Engineer: The target is bacterial large ribosomal subunit protein bL21: MTDKEKVKDAYAVVLTGGKQYMVKENDTVEVELLGAEAGEKIELDSVLALSDGKNLQVGNPVIKDAKVSCTVVDNIKGKKVINFKKKRRKGYKRKMGHRQNLTVLQVNSIK

The starting nanobody, numbered sequentially along its chain, is: EVQLVESGGRLVRTGGSLRLSCAASGFIDSILLMGWFRQAPGKEREVVAAIFRDLGSTWHADSVKGRFTISRDNAKNTVYLQMNSLKPEDTAVYYCAANTYDPSSGSVYAYWGQGTQVTVSS

The predicted pose of the binder on its target:
């Protein structure tokens, strides 16, 4: 017998470092660097939207009292980002990549 | 400093279709998400559908899934709600809303349109 219906996943959409992320309990997510140390427990309190798997609550502008509890796993350098999407141009000798500095978070709970 | 202008609400018959539009202007690059909400008489405002900038995804309430579709025209900075198979229960004032991020203040702001009435007759 194939299982036909599973409880939909609850999630939050959080804003941190100027970017939005969809997170679920027990996820590991890479976000813009937070200046926190590995092992530190933090709360993300700029929650833009919150779903219990069925309904979506949208902030006005953020959801009051909503918090996403996380533990900092590590701070890392991310993938090198090189801007090649534009049309051809001269002057590429100074083409410089940069690495996003990222914080790796373990999402503990969404309240 | 975002302005939202809704249009398209009117009286339609059960089973009919209607398309709502919400044009955004101002600091539109700051918009993180846009959504459609509705408030029926005697009920609390509820979210109907949402579209997220960075996720590139959409969400629809179960009560409208399969009947309503949110979409975006990036060239016009306009979000639409296509409403098909309308029911009397869909009668409500429909509001467009947006959340924005202002990096100079570090704050998120919410903006709302004025609302457009949708009435679905039996």
């Amino acid at each position: 017998m194939t299982d036909k219906e599973k409880v939909k996943d609850a999630y939050a959409v959080v804003l941190t470092g100027g970017k939005q992320y969809m997170v679920k309990e027990n996820d590991t997510v890479e976000v813009e660097l937070l200046g926190a140390e590995a092992g530190e427990k933090i709360e993300l309190d700029s929650v833009l939207a919150l779903s219990d798997g069925k309904n979506l609550q949208v902030g006005n502008p953020v959801i009051k009292d909503a918090k996403v509890s996380c533990t900092v796993v590590d701070n890392i350098k991310g993938k090198k980002v090189i801007n090649f999407k534009k049309k051809r141009r001269k002057g590429y000798k100074r083409k410089m990549g940069h690495r996003q500095n990222l914080t790796v978070l373990q999402v503990n709970s969404i309240k | 400093e975002v302005q939202l202008v809704e249009s398209g609400g009117r009286l339609v018959r059960t089973g009919g279709s209607l398309r709502l539009s919400c044009a955004a202007s101002g600091f539109i690059d700051s918009i993180l998400l846009m959504g459609w909400f509705r408030q029926a008489p005697g009920k609390e405002r509820e979210v109907v559908a949402a579209i997220f900038r960075d996720l590139g995804s959409t969400w629809h309430a179960d009560s409208v899934k399969g009947r309503f579709t949110i979409s975006r025209d990036n060239a016009k900075n306009t979000v639409y709600l296509q409403m098909n198979s309308l029911k009397p229960e869909d009668t409500a004032v429909y509001y467009c809303a947006a959340n924005t991020y202002d990096p100079s203040s570090g704050s998120v702001y919410a903006y709302w349109g004025q609302g457009t009435q949708v009435t679905v007759s039996s």

Analyst: All structures and binding changes here are computed predictions, not measurements.

Engineer: What's tyrosine in place of the binder's Ala50, in CDR2, likely to do to binding?

Analyst: Likely diminish it. Ala50 only grazes target Leu56, and with tyrosine the binder has no reliable predicted placement. There may be too little room for a ring.

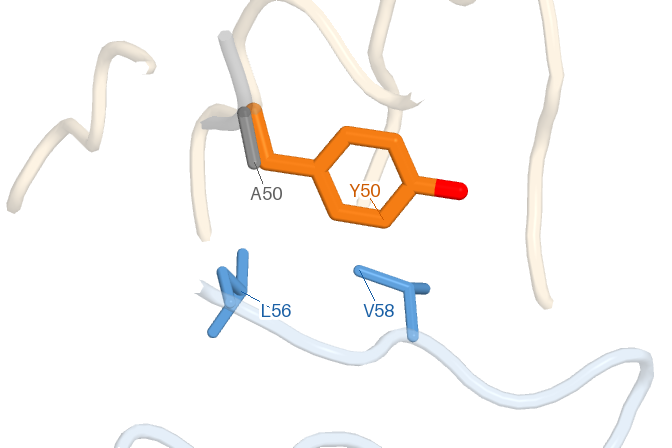
Tyrosine in place of Ala50 near target Leu56 and Val58, with the old side chain gray, the new one orange and target residues blue. Dashes in these pictures mark polar contacts in a single prediction; some don't hold up in repeat predictions, and the text doesn't count them.

Engineer: Up, down or flat: how does serine in place of Leu32, in CDR1, affect binding?

Analyst: Down, by prediction. Leu32 rests against target Leu15 and Leu48 and makes a backbone hydrogen bond to target Gln20. The variant's pose is uncertain, but small, polar serine probably cannot cover those leucines.

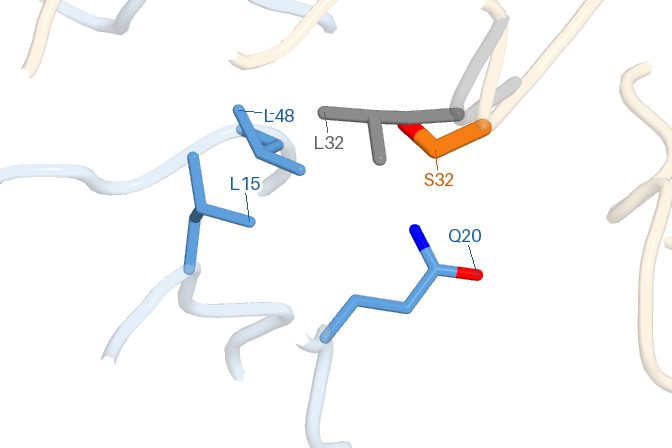
Serine in place of Leu32, overlaid on the earlier pose, with target Leu15, Gln20 and Leu48.

Engineer: Is proline in place of Asp54, in CDR2, better, worse or a tie?

Analyst: Worse in the model. Asp54 lies against target Gln20 and hydrogen-bonds with it, while the variant finds no convincing pose. Proline lacks both a carboxylate and a backbone NH, so it may undo that polar pairing.

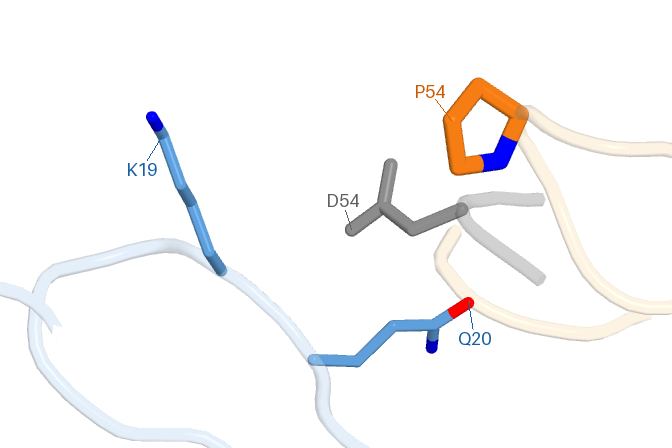
Proline in place of Asp54, overlaid on the earlier pose, with target Lys19 and Gln20.

Engineer: With tyrosine in place of Ala110, in CDR3, would the complex be more or less stable?

Analyst: Less stable, as modelled. Ala110 tucks against target Asn60 and Pro61. The variant cannot be placed reliably, perhaps because tyrosine crowds that target loop.

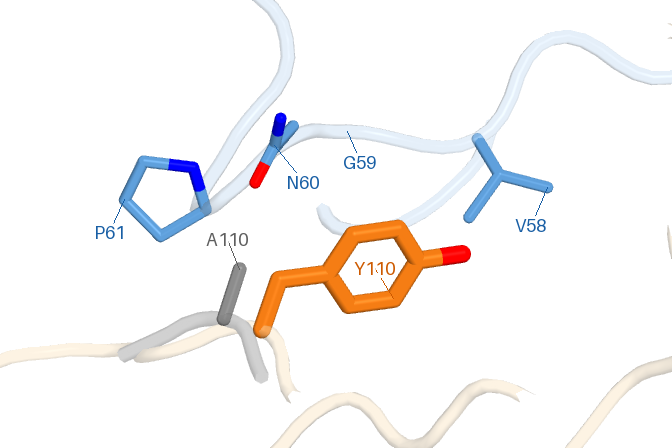
Tyrosine in place of Ala110, with target Val58, Gly59, Asn60 and Pro61.

Engineer: Would tyrosine in place of Asp54 hurt the binder's grip?

Analyst: Yes, it is expected to weaken binding, so the starting sequence remains the working design. Again no trustworthy pose emerges. Both replacements suggest that a short polar side chain suits the spot beside target Gln20.

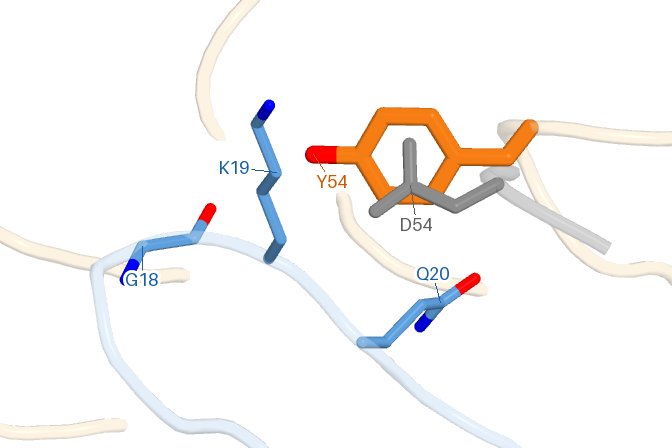
Tyrosine in place of Asp54, overlaid on the earlier pose, with target Gly18, Lys19 and Gln20.

Engineer: What's phenylalanine in place of Ser57, in CDR2, likely to do?

Analyst: Likely enhance binding greatly, and this becomes the working design. Serine has no lasting target contact, whereas the ring settles against Tyr11 and Met22 on the target's strands. Burying that hydrophobic surface seems to outweigh binder Asp54 losing its packing and a backbone hydrogen bond with target Gln20. Binder Leu32 also gains packing against that glutamine.

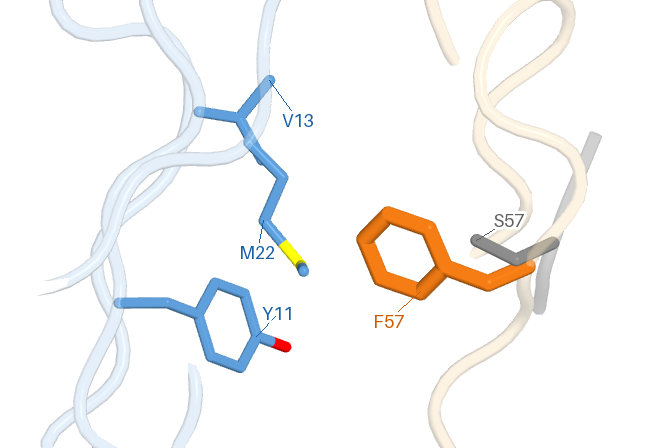
Phenylalanine in place of Ser57, with target Tyr11, Val13 and Met22.

Engineer: Does binding go up, down or stay flat with tyrosine in place of the binder's Leu32?

Analyst: Far down, the model predicts. Leucine fits against target Leu15, Gln20 and Leu48, and tyrosine leaves the pose unresolved. Taken with serine, this suggests a need for a medium-sized hydrophobic side chain.

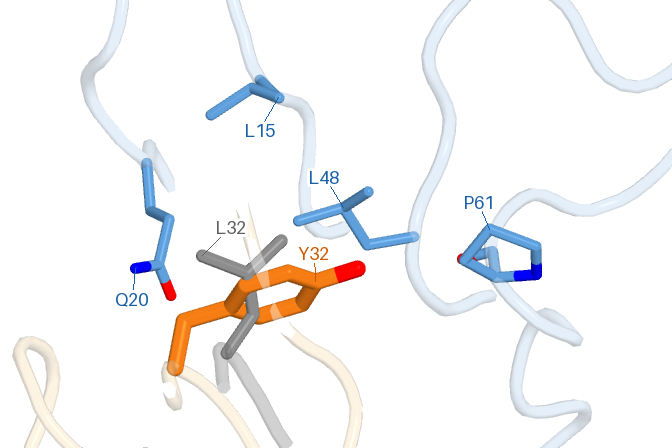
Tyrosine in place of Leu32, with target Leu15, Gln20, Leu48 and Pro61.

Engineer: Tag glycine in place of the binder's Ala50: better, worse or tie.

Analyst: Far worse, as computed, with no dependable pose. Alanine's faint contact with target Leu56 doesn't explain so large a drop. Its methyl group may support the binder's own structure, where glycine is too flexible and tyrosine too big.

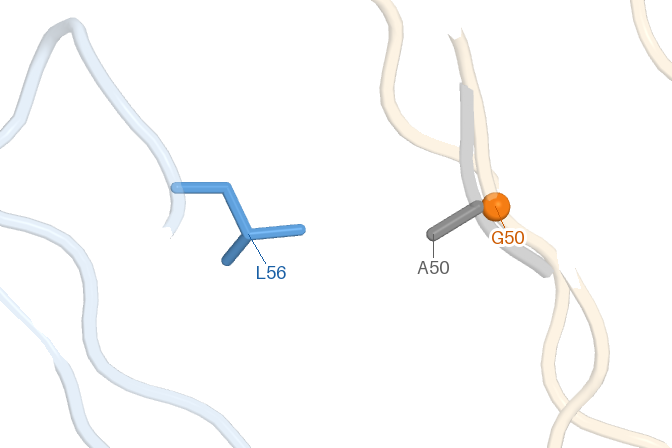
Glycine in place of Ala50, overlaid on the earlier pose, with target Leu56.

Engineer: With phenylalanine in place of Leu55 in CDR2 and leucine in place of Ala110 in CDR3, is the complex more or less stable?

Analyst: Much less stable, by prediction. Phe55 keeps target Val13, Gln20 and Tyr21 and adds Met22, while Leu110 still meets target Asn60 and Pro61. However, binder Asn99 stops packing against Pro61, and framework Trp112 loses its hydrogen bond and packing with Asn60. Bulk at 110 may displace these neighbours, consistent with the tyrosine result there, though this step isolates neither mutation.

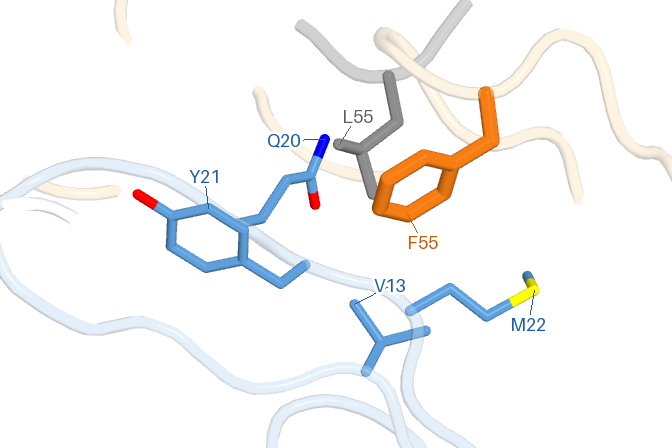
Phenylalanine in place of Leu55, with target Val13, Gln20, Tyr21 and Met22.

Engineer: Would aspartate in place of Gly56 in CDR2, plus lysine in place of Ser107 in CDR3, hurt the grip?

Analyst: No, predicted binding improves, and both join the working design. Neither position touches the target consistently, before or after. Elsewhere, binder Leu33 gains contact with target Leu48, and binder Asp54 gains hydrogen bonds to target Gln20. The benefit may come indirectly through loop shape, and cannot be assigned to either mutation.

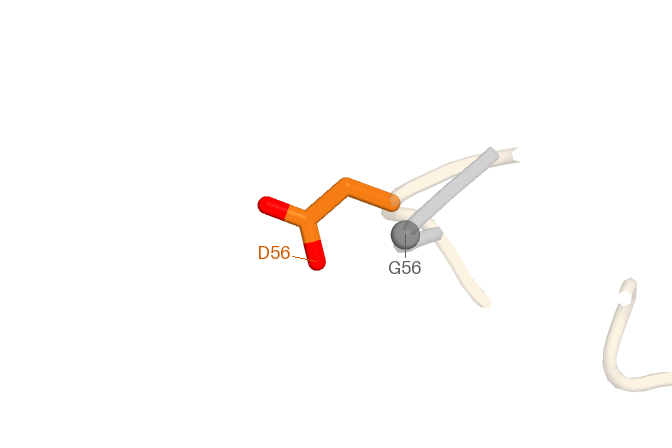
Aspartate in place of Gly56, with no target residue near enough to draw.

Engineer: What are valine in place of Leu55 and alanine in place of Tyr109, in CDR2 and CDR3, likely to do?

Analyst: Likely diminish binding. Valine keeps target Tyr21 and Met22 but trades hydrophobic Val13 for polar Gln20. Position 109 only brushes target Pro61 either way. Valine's shorter reach could be responsible, or tyrosine may help support CDR3.

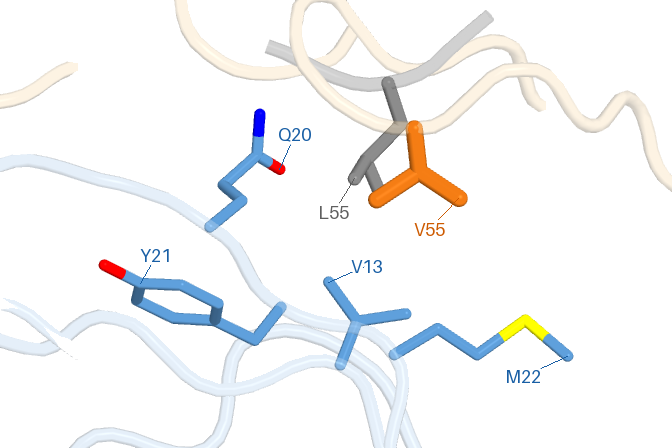
Valine in place of Leu55, with target Val13, Gln20, Tyr21 and Met22.

Engineer: Up, down or flat for asparagine in place of Arg53, in CDR2?

Analyst: Up in the prediction, so it is carried forward. Arginine merely skims target Gly18 and Gln20, while asparagine makes a backbone hydrogen bond to Gln20. Binder Asp54 loses its hydrogen bonds and packing there, so contacts alone don't explain the gain. A smaller, uncharged residue may suit the loop better.

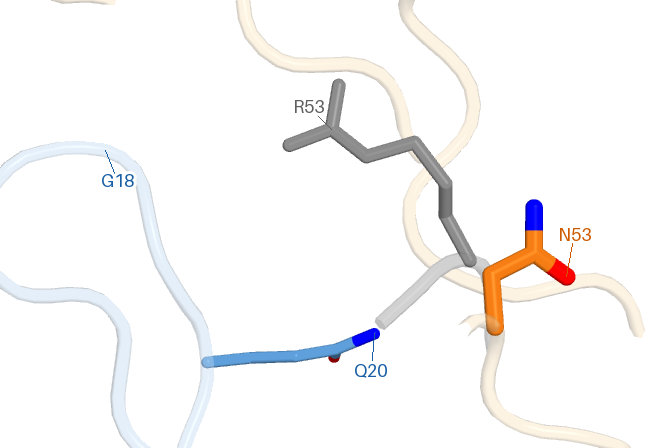
Asparagine in place of Arg53, with target Gly18 and Gln20.

Engineer: Better, worse or tie: isoleucine in place of Leu33 in CDR1, with phenylalanine in place of Val108 in CDR3?

Analyst: A predicted tie, so the working design stays. Position 33 meets target Leu48 either way. Phe108 retains valine's contacts with target Leu48, Pro61 and Val62 and adds Leu15 and Ser46, while binder Tyr101 loses target Gly18. The wider contact brings no evident net benefit.

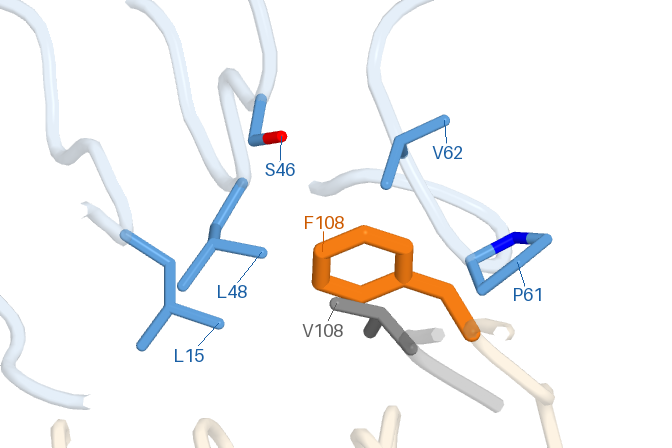
Phenylalanine in place of Val108, with target Leu15, Ser46, Leu48, Pro61 and Val62.

Engineer: Would tyrosine in place of Trp59 in CDR2 and asparagine in place of Tyr101 in CDR3 make the complex more or less stable?

Analyst: Less stable, as modelled. Tryptophan lies against target Asn55 and Leu56; tyrosine keeps only Leu56, adding a hydrogen bond to its backbone. Asn101 holds target Leu15 but loses Gly18, and binder Asn53 loses its bond to target Gln20. The new bond probably cannot repay the lost aromatic surface, though either mutation could dominate.

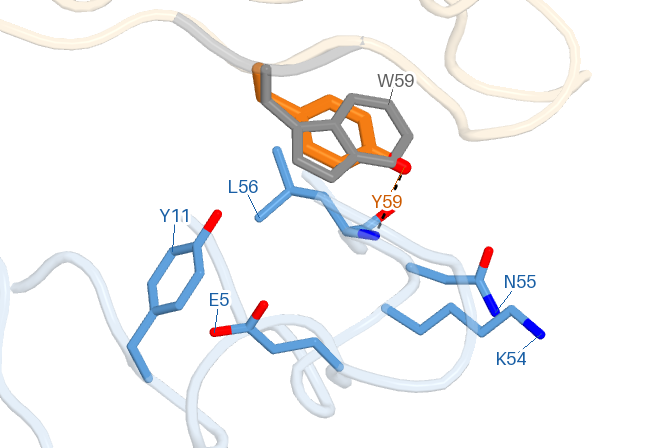
Tyrosine in place of Trp59, with target residues including Lys54, Asn55 and Leu56.

Engineer: Would isoleucine in place of Leu32 and methionine in place of Trp59 hurt the binder's grip?

Analyst: Yes, weaker binding is expected. Ile32 preserves leucine's contacts, and Met59 keeps target Leu56 while exchanging Asn55 for Tyr11 and Ala49. Framework Val47 gains target Leu56 and Val58, and a backbone bond to target Gln20 passes from binder Asn53 to Asp54. Both steps replacing Trp59 hint that its broad ring matters, but neither isolates it.

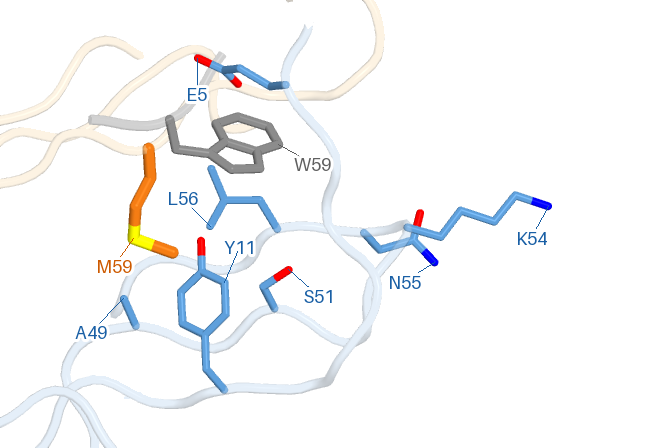
Methionine in place of Trp59, with target residues including Tyr11, Ala49, Asn55 and Leu56.

Engineer: What are proline in place of Asn53 and isoleucine in place of Leu55, both in CDR2, likely to do?

Analyst: Likely enhance binding, and both are kept. Proline gives up the backbone bond to target Gln20 and makes no persistent contact, while Ile55 meets target Val13 and Gln20 as leucine does. Binder Leu33 shifts from target Leu48 to Val58. These contacts don't account for the gain; the pair may stiffen the loop in a useful shape.

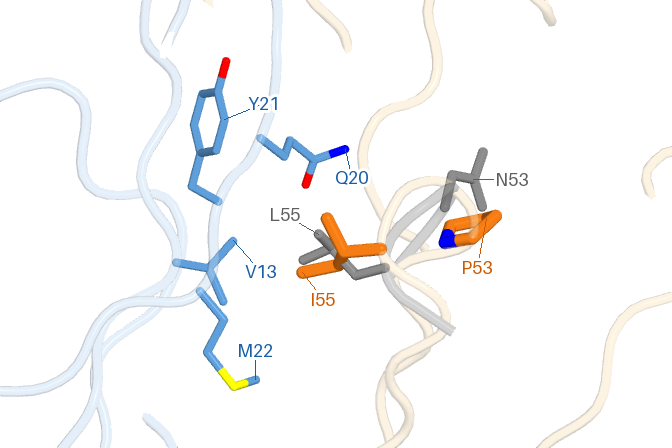
Isoleucine in place of Leu55 and proline in place of Asn53, with target Val13, Gln20, Tyr21 and Met22.

Engineer: Which design ranks best overall?

Analyst: The one carrying Pro53, Ile55, Asp56, Phe57 and Lys107, which has a confidently modelled interface and is predicted to bind far better than the start: EVQLVESGGRLVRTGGSLRLSCAASGFIDSILLMGWFRQAPGKEREVVAAIFPDIDFTWHADSVKGRFTISRDNAKNTVYLQMNSLKPEDTAVYYCAANTYDPSSGKVYAYWGQGTQVTVSS

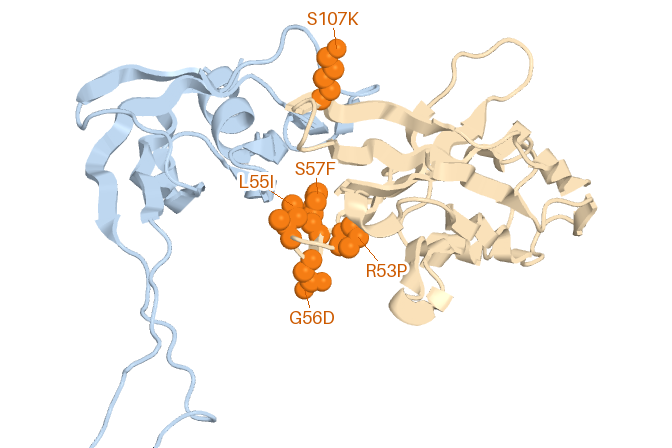
The final complex, with the target pale blue, the binder pale orange and side chains that differ from the start as orange spheres.

Engineer: What does this target want from a binder?

Analyst: The predictions favor hydrophobic cover for its strands, most clearly phenylalanine at binder position 57 against target Tyr11 and Met22. Binder Phe52 and Ile55 cover target Val13, binder Leu33 and Phe37 meet target Val58, and a leucine-sized residue at 32 fits target Leu15 and Leu48 while making a backbone bond to Gln20.

Around the target's loops, they favor keeping the binder's aromatic Trp59 and Tyr101, a hydrophobic residue at 108, and small Ala110, with Asn99 and Trp112 hydrogen-bonding to the target stretch from Gly59 to Pro61. Within CDR2, they favor aspartate at 54 and something more compact than arginine at 53.

They disfavor bulk at binder position 110, glycine or tyrosine at 50, serine or tyrosine at 32, and proline or tyrosine at 54. A new ring appears to help where it reaches uncovered hydrophobic surface, and to hurt where the fit is already close.